# Fitting an antibody to a PqqD family protein

The surface covered by this antibody was largely helical, with a short stretch of sheet and a few loops at its edges. It belonged to a PqqD family protein from Zetaproteobacteria, and it mixed exposed hydrophobic side chains with many acidic ones. The binder was an Fv, made of heavy chain (HC) and light chain (LC) variable domains.

Target: MSETFEIIVPEYPKRVDRLVCEELEEMGSYVYIHEDNGTTVTLNPTASAVFDMCDGEHRAEDMAGLIAETLGVEHAVALRDVNDVLAELSGFGFFQN

Starting design: VH: EVQLQQSGPELVKPGASVKVSCKASGYTFTDFIIYWVKQNHGESLEWIAYISAYNGKTFYNQKFQGKATVTLDKSSSTAFMHLNSLTSEDSAVYYCARIFNYPFFWGQGTLVTVSA VL: QAVVTQESALTTSPGETVTLTCRSSTGAKVSPPFMNWVQEKPDHLFSGLIGVAGFRVPGVPARFSGSLTGDKAVLTITGAQTEDEAIYFCALIYNGRLVFGGGTKLTVL

Co-folded model of the target and the binder:
Amino acid sequence: MSETFEIIVPEYPKRVDRLVCEELEEMGSYVYIHEDNGTTVTLNPTASAVFDMCDGEHRAEDMAGLIAETLGVEHAVALRDVNDVLAELSGFGFFQN
Amino acid sequence: EVQLQQSGPELVKPGASVKVSCKASGYTFTDFIIYWVKQNHGESLEWIAYISAYNGKTFYNQKFQGKATVTLDKSSSTAFMHLNSLTSEDSAVYYCARIFNYPFFWGQGTLVTVSA
Amino acid sequence: QAVVTQESALTTSPGETVTLTCRSSTGAKVSPPFMNWVQEKPDHLFSGLIGVAGFRVPGVPARFSGSLTGDKAVLTITGAQTEDEAIYFCALIYNGRLVFGGGTKLTVL
Repeated sequence: MSETFEIIVPEYPKRVDRLVCEELEEMGSYVYIHEDNGTTVTLNPTASAVFDMCDGEHRAEDMAGLIAETLGVEHAVALRDVNDVLAELSGFGFFQN
Repeated sequence: EVQLQQSGPELVKPGASVKVSCKASGYTFTDFIIYWVKQNHGESLEWIAYISAYNGKTFYNQKFQGKATVTLDKSSSTAFMHLNSLTSEDSAVYYCARIFNYPFFWGQGTLVTVSA
Repeated sequence: QAVVTQESALTTSPGETVTLTCRSSTGAKVSPPFMNWVQEKPDHLFSGLIGVAGFRVPGVPARFSGSLTGDKAVLTITGAQTEDEAIYFCALIYNGRLVFGGGTKLTVL
């Protein structure tokens, strides 16, 4: 199985239109379901917040700025984590652009 | 001591413009976001915009697109909000604030009164 | 748009426990990293109360606690005091945009 793929993340990621989000209260996490193909991802609260900002108007650094401020972490740390989340979501096909 | 000091009250006529300043002190200005908030006479709060002092990026409430313009000057640690084409509906108290990142601070507010 | 709903007014008595609620009117979730409670006292004196993940602002009395599940945030005042009479706003980032609740006027009699 090939392990090397180029993951392309849009500069301004935009969530697919037909998306359902459900909270797993017992796990403290959020399940997102792509209604067109049934693809499912489970995100922790911070990753969920990143995905919620993917409205086609935020860059990774804009998301990281808000995350860094809100959590009180360094911007570089937040940006690395945001980029990891975006790459995962892009790889699962959750962006329309 | 952390402080957000806003400019003084404004009494202006319809059609005028005002520029509210918000000088930050006591923390590293360039690390944080400044939020601008309108408090109406009914005491409700509306978000106007925010500006990141880190990278200058701005985001606006769609309702205030064209009404408000937010800027900053890193060298003076000051954020600004410009309101144009004022009407009586713009009469309110306006705040700059740090809302989601500790330490949380609100400016003292700037009263804008638009009177014929 | 009213995206976030709070009780308009609540009345309690000194020593009682009171719970203030902040809920998305559309059922959209409220994300823990992007929520705070703000107290407004007379003369437009705004103070933060609860931060990310239940972090309490230094100087805020221990009687204030917060919780968050899905589309609902709760502020609890355990043993309310007369000086807690104020307007309480929830402040949320929803889709990268700040939304305030309508505010709850708490009366302590």

Every structure and binding outcome described here came from a prediction model, and none was measured. Residues are numbered sequentially along each chain, without a standard antibody scheme. Each mutant was built from and compared with the parent sequence, the best design up to that point.

## 1. HC Y54T/LC F34W

HC Y54, in CDR-H2, rested against target H75. LC F34, in CDR-L1, sat in a hydrophobic patch formed by target A49, L66, I67 and T70. The mutations shrank the first aromatic to threonine and enlarged the second to tryptophan.

The mutant ranked lower, and the model found no reliable binding pose. Threonine may have been too short to reach the histidine, or tryptophan too bulky for the patch.

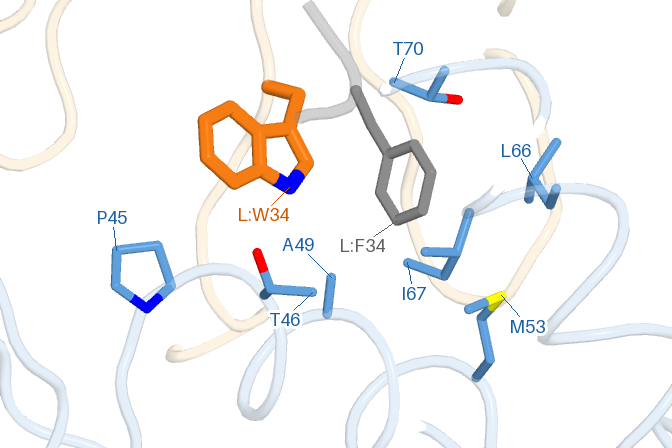
LC F34W in an overlay near target A49, L66, I67 and T70, with the old side chain gray, the new one orange and target residues blue. Dashes in these pictures mark polar contacts in a single prediction; the text follows the consensus of the predictions, so the two can differ.

## 2. HC N101D/LC F34W

The same tryptophan was paired with a change in CDR-H3, where HC N101 touched target E69 and hydrogen-bonded to its backbone.

This combination was expected to be a weaker binder, and its placement was uncertain. Aspartate cannot donate a side-chain hydrogen bond as asparagine does, and it would bring negative charge close to a glutamate. The tryptophan shared with mutant 1 was also a suspect.

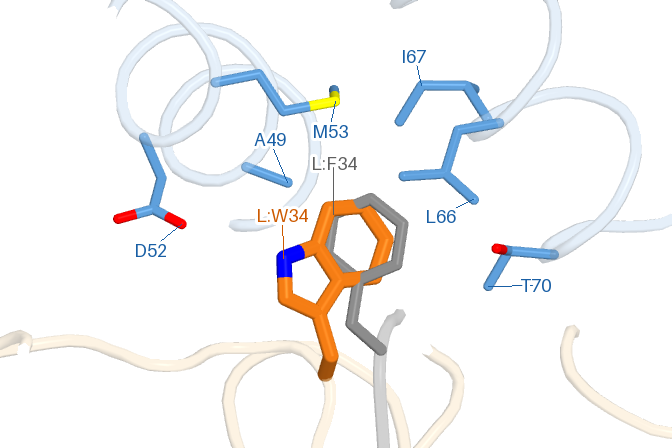
LC F34W beside target A49, M53, L66, I67 and T70.

## 3. LC P33T/R97N

LC P33 only grazed target P45, T46, T70 and L71. LC R97, in CDR-L3, formed salt bridges with target D55 and E57.

The modelled interface deteriorated, leaving no dependable pose. Neutral asparagine could not replace those charge pairs, which offered a likely explanation, although removing proline may also have loosened CDR-L1.

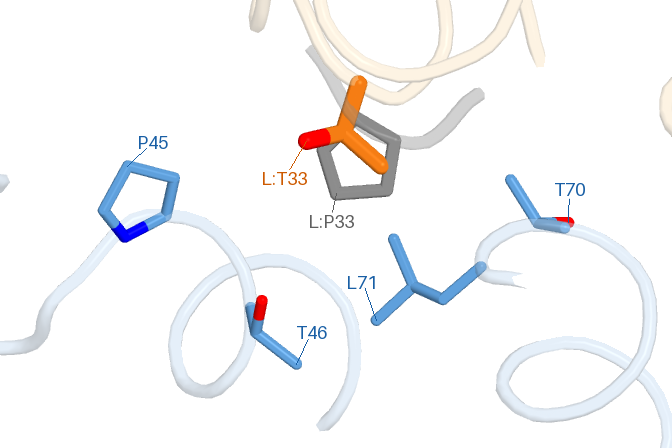
An overlay of LC P33T near target P45, T46, T70 and L71.

## 4. HC F59R/LC F34V

HC F59 lay against target H58 and D62, while LC F34 occupied the hydrophobic patch. One ring became a positive side chain and the other a small branched one.

The pair was expected to reduce affinity, and the model could not place the antibody with any certainty. Valine probably covered less of the patch. Arginine might have paired with target D62, but target R59 was nearby to repel it.

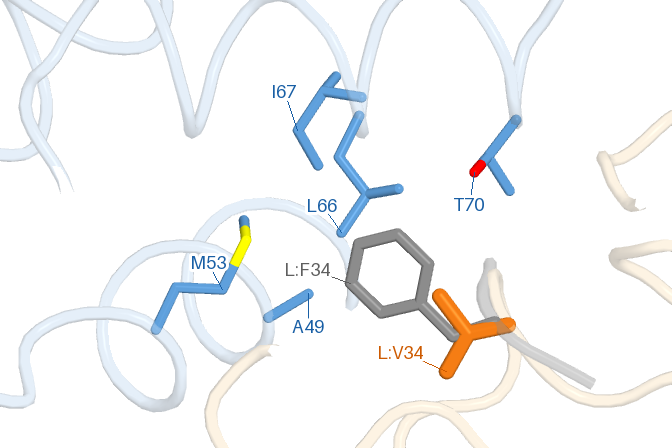
An overlay of LC F34V near target A49, M53, L66, I67 and T70.

## 5. HC Y35S/Y54P

Two tyrosines were replaced: HC Y35, which brushed target L66 and E69, and HC Y54, the partner of target H75.

The result ranked below the parent sequence and had no well-defined pose. As in mutant 1, the ring facing the histidine was gone. Proline could also have distorted CDR-H2, and serine could have left a gap beside CDR-H1.

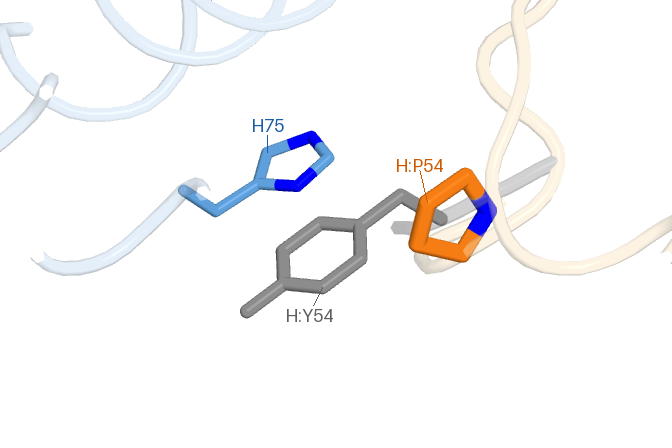
An overlay of HC Y54P near target H75.

## 6. HC D31T/LC R97S

HC D31 made only marginal contact with target E69. Its replacement by threonine accompanied a serine at LC R97, the partner of target D55 and E57.

A weaker binder was predicted, with no trustworthy placement. Removing an acid near a glutamate seemed harmless in principle, so suspicion fell on the arginine, now lost in two lower-ranking mutants. Neither isolated it.

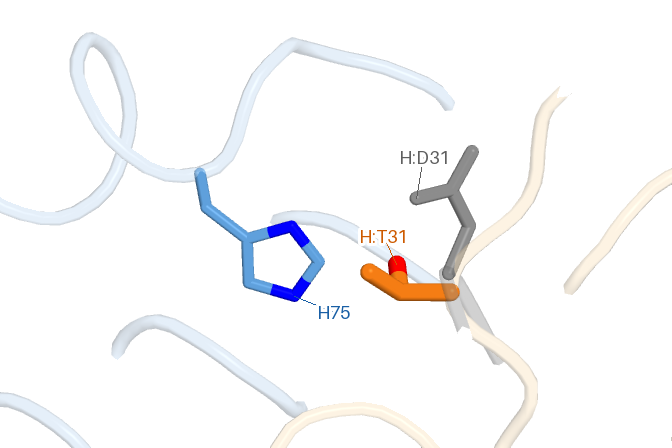
An overlay of HC D31T near target H75.

## 7. LC N95S

LC N95, in CDR-L3, sat at the fringe of target R15, D52, D55 and H58. Serine kept the position polar but shortened it.

The modelled interface improved, and this became the parent sequence. LC S95 hydrogen-bonded to target D52, with side chains and backbones both taking part, and LC I93 gained contact with target L66. In exchange, LC K29 lost its salt bridge to target D52 and HC K57 stopped touching target D62. The smaller side chain probably let the loop settle at a good hydrogen-bonding distance.

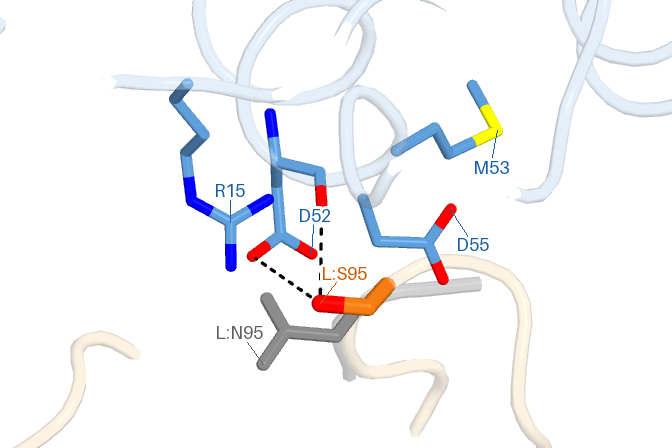
LC N95S among target R15, D52, M53 and D55.

## 8. HC K57R/LC P33N

HC K57 sat close to another positive residue, target R59, and arginine preserved that charge. LC P33 still had only glancing contacts around target P45 and T70.

These mutations were expected to enhance affinity, and both were kept. LC N33 lay against target A49 and D52, while LC K29 lost a hydrogen bond to target S48. HC R57 remained near target R59. The new asparagine contacts were the more visible gain, but the two effects could not be separated.

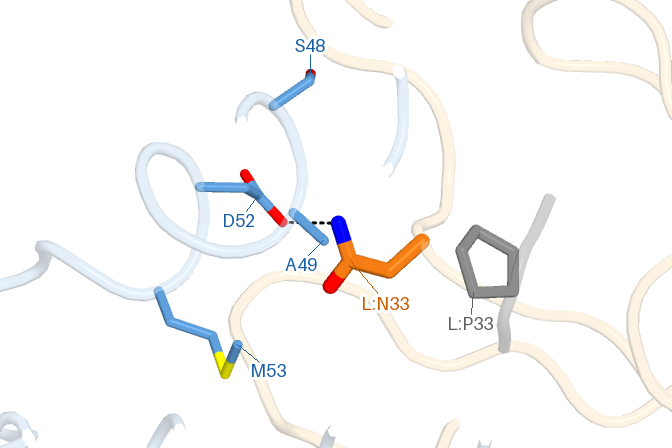
An overlay of LC P33N near target S48, A49, D52 and M53.

## 9. LC S31G/I93V

Both mutations trimmed a side chain. LC S31 lightly touched target Y30 and D52, and LC I93 leaned on target L66.

The mutant ranked far lower, with no credible pose. Glycine may have made CDR-L1 too flexible, and valine may have fallen short of the leucine.

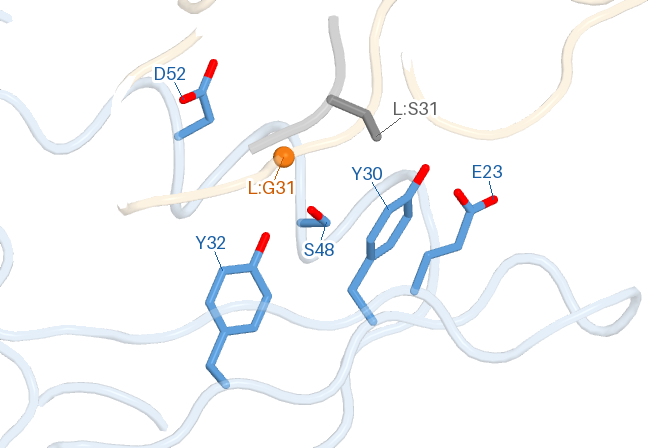
An overlay of LC S31G near target E23, Y30, Y32, S48 and D52.

## 10. HC F100R/N101S

In CDR-H3, HC F100 skimmed target T70. Its neighbor HC N101 contacted the same threonine and hydrogen-bonded to the backbone of target E69.

The model predicted a much weaker binder and could not settle on a position for it. Either the new charge or the loss of asparagine's hydrogen bond could have been responsible.

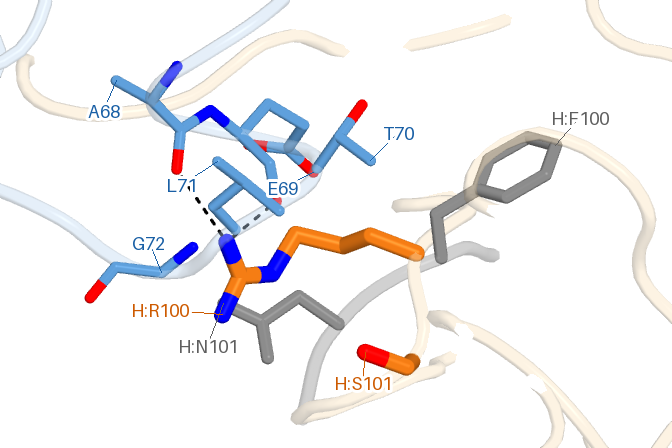
HC F100R/N101S beside target A68, E69, T70, L71 and G72.

## 11. HC N101S/LC V30A

HC N101, still engaged with target E69 and T70, again became serine. Its companion this time was an alanine at LC V30, which rested on target D52.

The mutant ranked higher and became the parent sequence. The pose shifted: the backbone of LC A30 hydrogen-bonded to target R15, while HC S101 only grazed target E69. HC Y50 and N55 gained hydrogen bonds to target H58 and E61, respectively, and HC I33 reached target G65.

Some contacts disappeared, including HC I33's packing against target E69, LC F34's against target T70, and a hydrogen bond from LC S95 to target D52. Smaller side chains may have allowed the antibody to reseat itself. Serine at HC 101 was evidently tolerable here, which pointed toward the arginine in mutant 10.

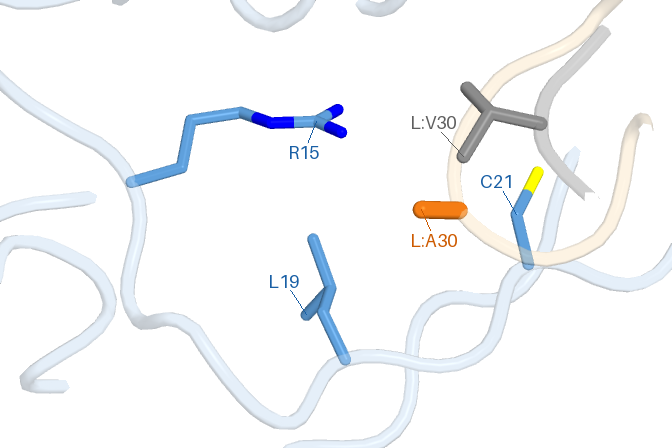
An overlay of LC V30A near target R15, L19 and C21.

## 12. LC P32L/F55Y

LC P32 nestled against target C21 and Y30 on the sheet. LC F55, in CDR-L2, touched target P45.

The modelled interface deteriorated sharply. Neither new residue held a lasting contact. HC F32 also lost target E69, and the hydrogen bonds from HC Y50 to target H58 and HC N55 to target D62 vanished. Losses so far from the mutations suggested that the whole fit had been disturbed.

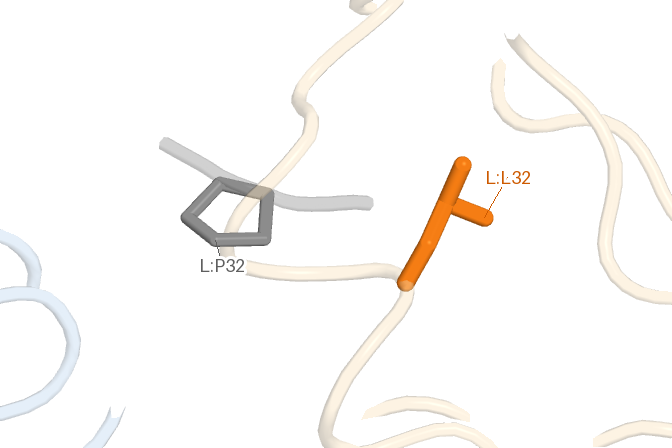
An overlay of LC P32L, with no target residue close enough to be drawn.

## 13. HC F100R

Here the arginine was introduced alone. In this parent sequence, HC F100 lay against target E69 and T70.

The change was expected to reduce affinity greatly, and no reliable pose emerged. A nearby glutamate might seem to invite arginine, but the site apparently favored a flat, nonpolar ring. This mutation could by itself have explained mutant 10.

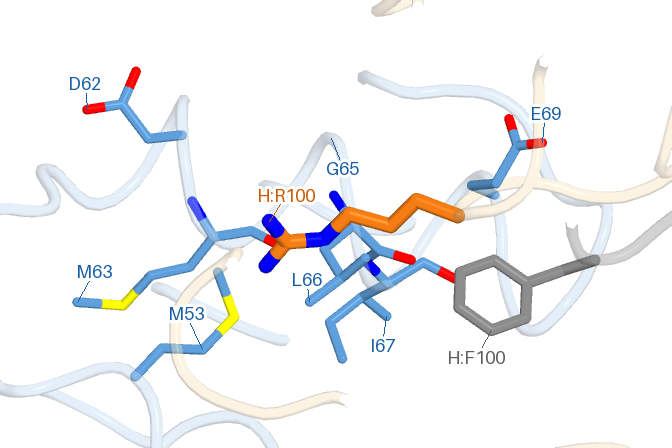
An overlay of HC F100R near target M53, D62, G65, L66 and E69.

## 14. HC A53S/LC G54N

Neither HC A53, in CDR-H2, nor LC G54, in CDR-L2, had a persistent contact with the target. Both became polar residues.

The mutant was expected to be a stronger binder, and both mutations were carried forward. The new side chains also stayed out of steady contact. Elsewhere, the backbone of LC V52 hydrogen-bonded to target T70 and LC P58 met target L71, while HC N55 lost its bond to target D62 and HC F100 left target T70. The benefit was presumably indirect, perhaps through loop shape.

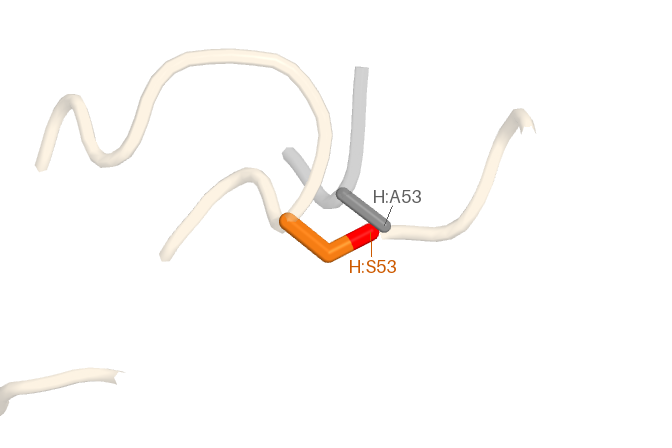
HC A53S, with no target residue close enough to be drawn.

## 15. HC F100R

The arginine was tried in the updated parent sequence, where HC F100 contacted target L66 and E69.

It ranked far lower, again without a dependable pose. With leucine among the ring's partners, the likely cost was putting a charge against a hydrophobic surface, consistent with both earlier arginine mutants at this position.

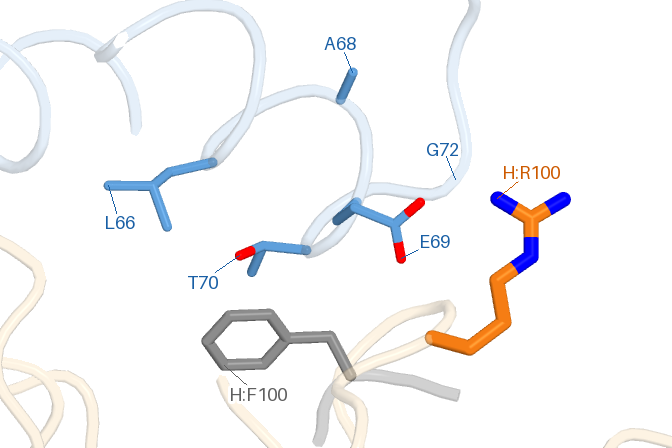
HC F100R beside target L66, A68, E69, T70 and G72.

## 16. LC P32L

This mutation from mutant 12 was now made alone, replacing the proline that sat against target C21 and Y30.

A much weaker binder was predicted. Leucine made no stable contact, and the neighboring backbone hydrogen bonds from LC K29 to target C21 and LC A30 to target R15 were lost. So was the bond from HC N55 to target E61, although HC F100 regained target T70. Proline probably held CDR-L1 in a shape that presented its backbone to the target.

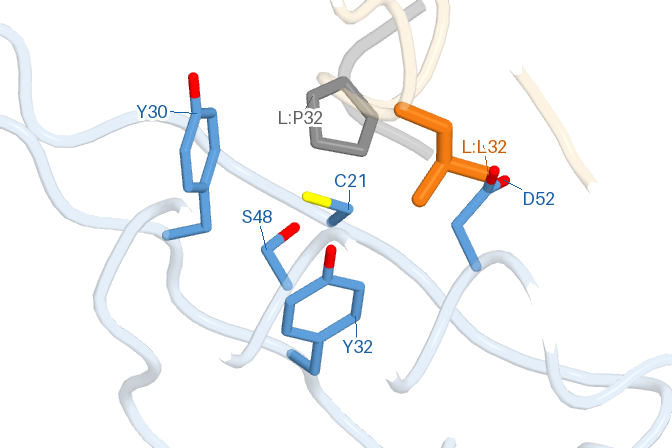
LC P32L near target C21, Y30, Y32, S48 and D52.

## 17. HC P103N

HC P103, in CDR-H3, had no steady contact with the target. Asparagine made the position more polar and less constrained.

The modelled interface deteriorated substantially. HC N103 found no lasting partner, and the pose shifted. HC N55 switched from target E61 to D62 and LC F34 regained target T70, but LC K29 and A30 lost their backbone bonds to target C21 and R15. The proline may have supported the fit by shaping CDR-H3.

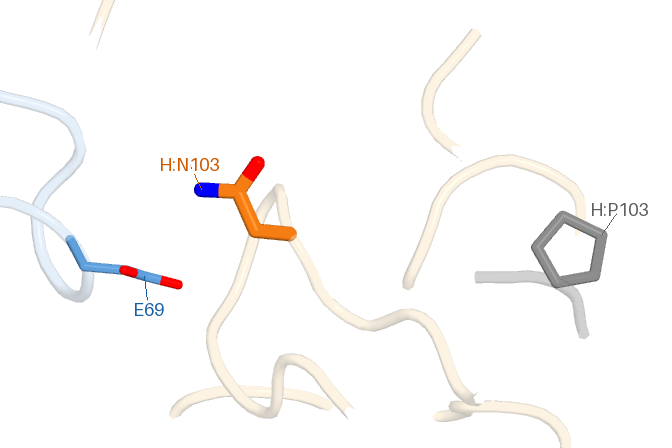
An overlay of HC P103N near target E69.

## The best design

Mutant 14 was the best overall, ranking far above the starting design with a confidently predicted interface. It carried HC A53S/K57R/N101S and LC V30A/P33N/G54N/N95S.

Final design: VH: EVQLQQSGPELVKPGASVKVSCKASGYTFTDFIIYWVKQNHGESLEWIAYISSYNGRTFYNQKFQGKATVTLDKSSSTAFMHLNSLTSEDSAVYYCARIFSYPFFWGQGTLVTVSA VL: QAVVTQESALTTSPGETVTLTCRSSTGAKASPNFMNWVQEKPDHLFSGLIGVANFRVPGVPARFSGSLTGDKAVLTITGAQTEDEAIYFCALIYSGRLVFGGGTKLTVL

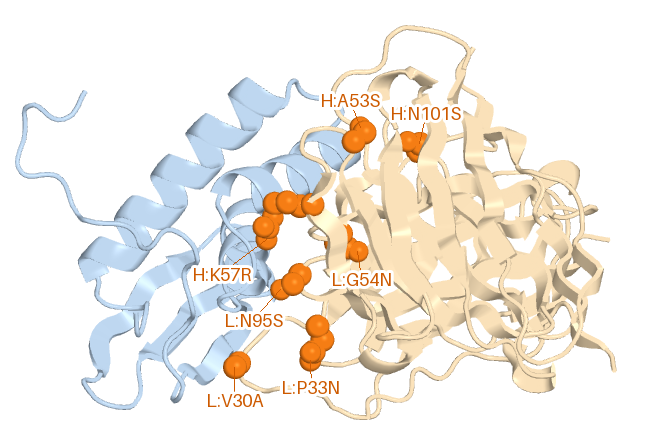
The final complex, with the target pale blue, the binder pale orange and side chains that differ from the start shown as orange spheres.

## What this target wants

The predictions favored nonpolar contacts across the target's helices. In the final model, HC I33 and F100 covered target L66, LC F34 lay against target Y30, P45, S48 and A49, and LC V52, F55 and P58 covered target T70 and L71. The rings of HC Y54 and F59 met target H75 and H58, respectively.

Acidic residues were matched by arginines: LC R97 with target D55 and E57, HC R57 with target D62, and HC R98 with target E69. Neutral polar side chains added hydrogen bonds, from HC Y50 to target H58, HC N55 to target E61 and LC S95 to target D52. Small residues at LC 30 and HC 101 accompanied a pose in which the CDR-L1 backbone bonded to the target.

The predictions argued most clearly against arginine at HC 100, leucine in place of LC P32 and asparagine in place of HC P103. They also favored keeping LC S31, F34, I93 and R97 and HC Y54 and F59, though that evidence came only from paired mutations. Overall, they favored rings against nonpolar surfaces, positive charges that can reach the acids, and keeping the prolines at LC 32 and HC 103 that appeared to shape the loops.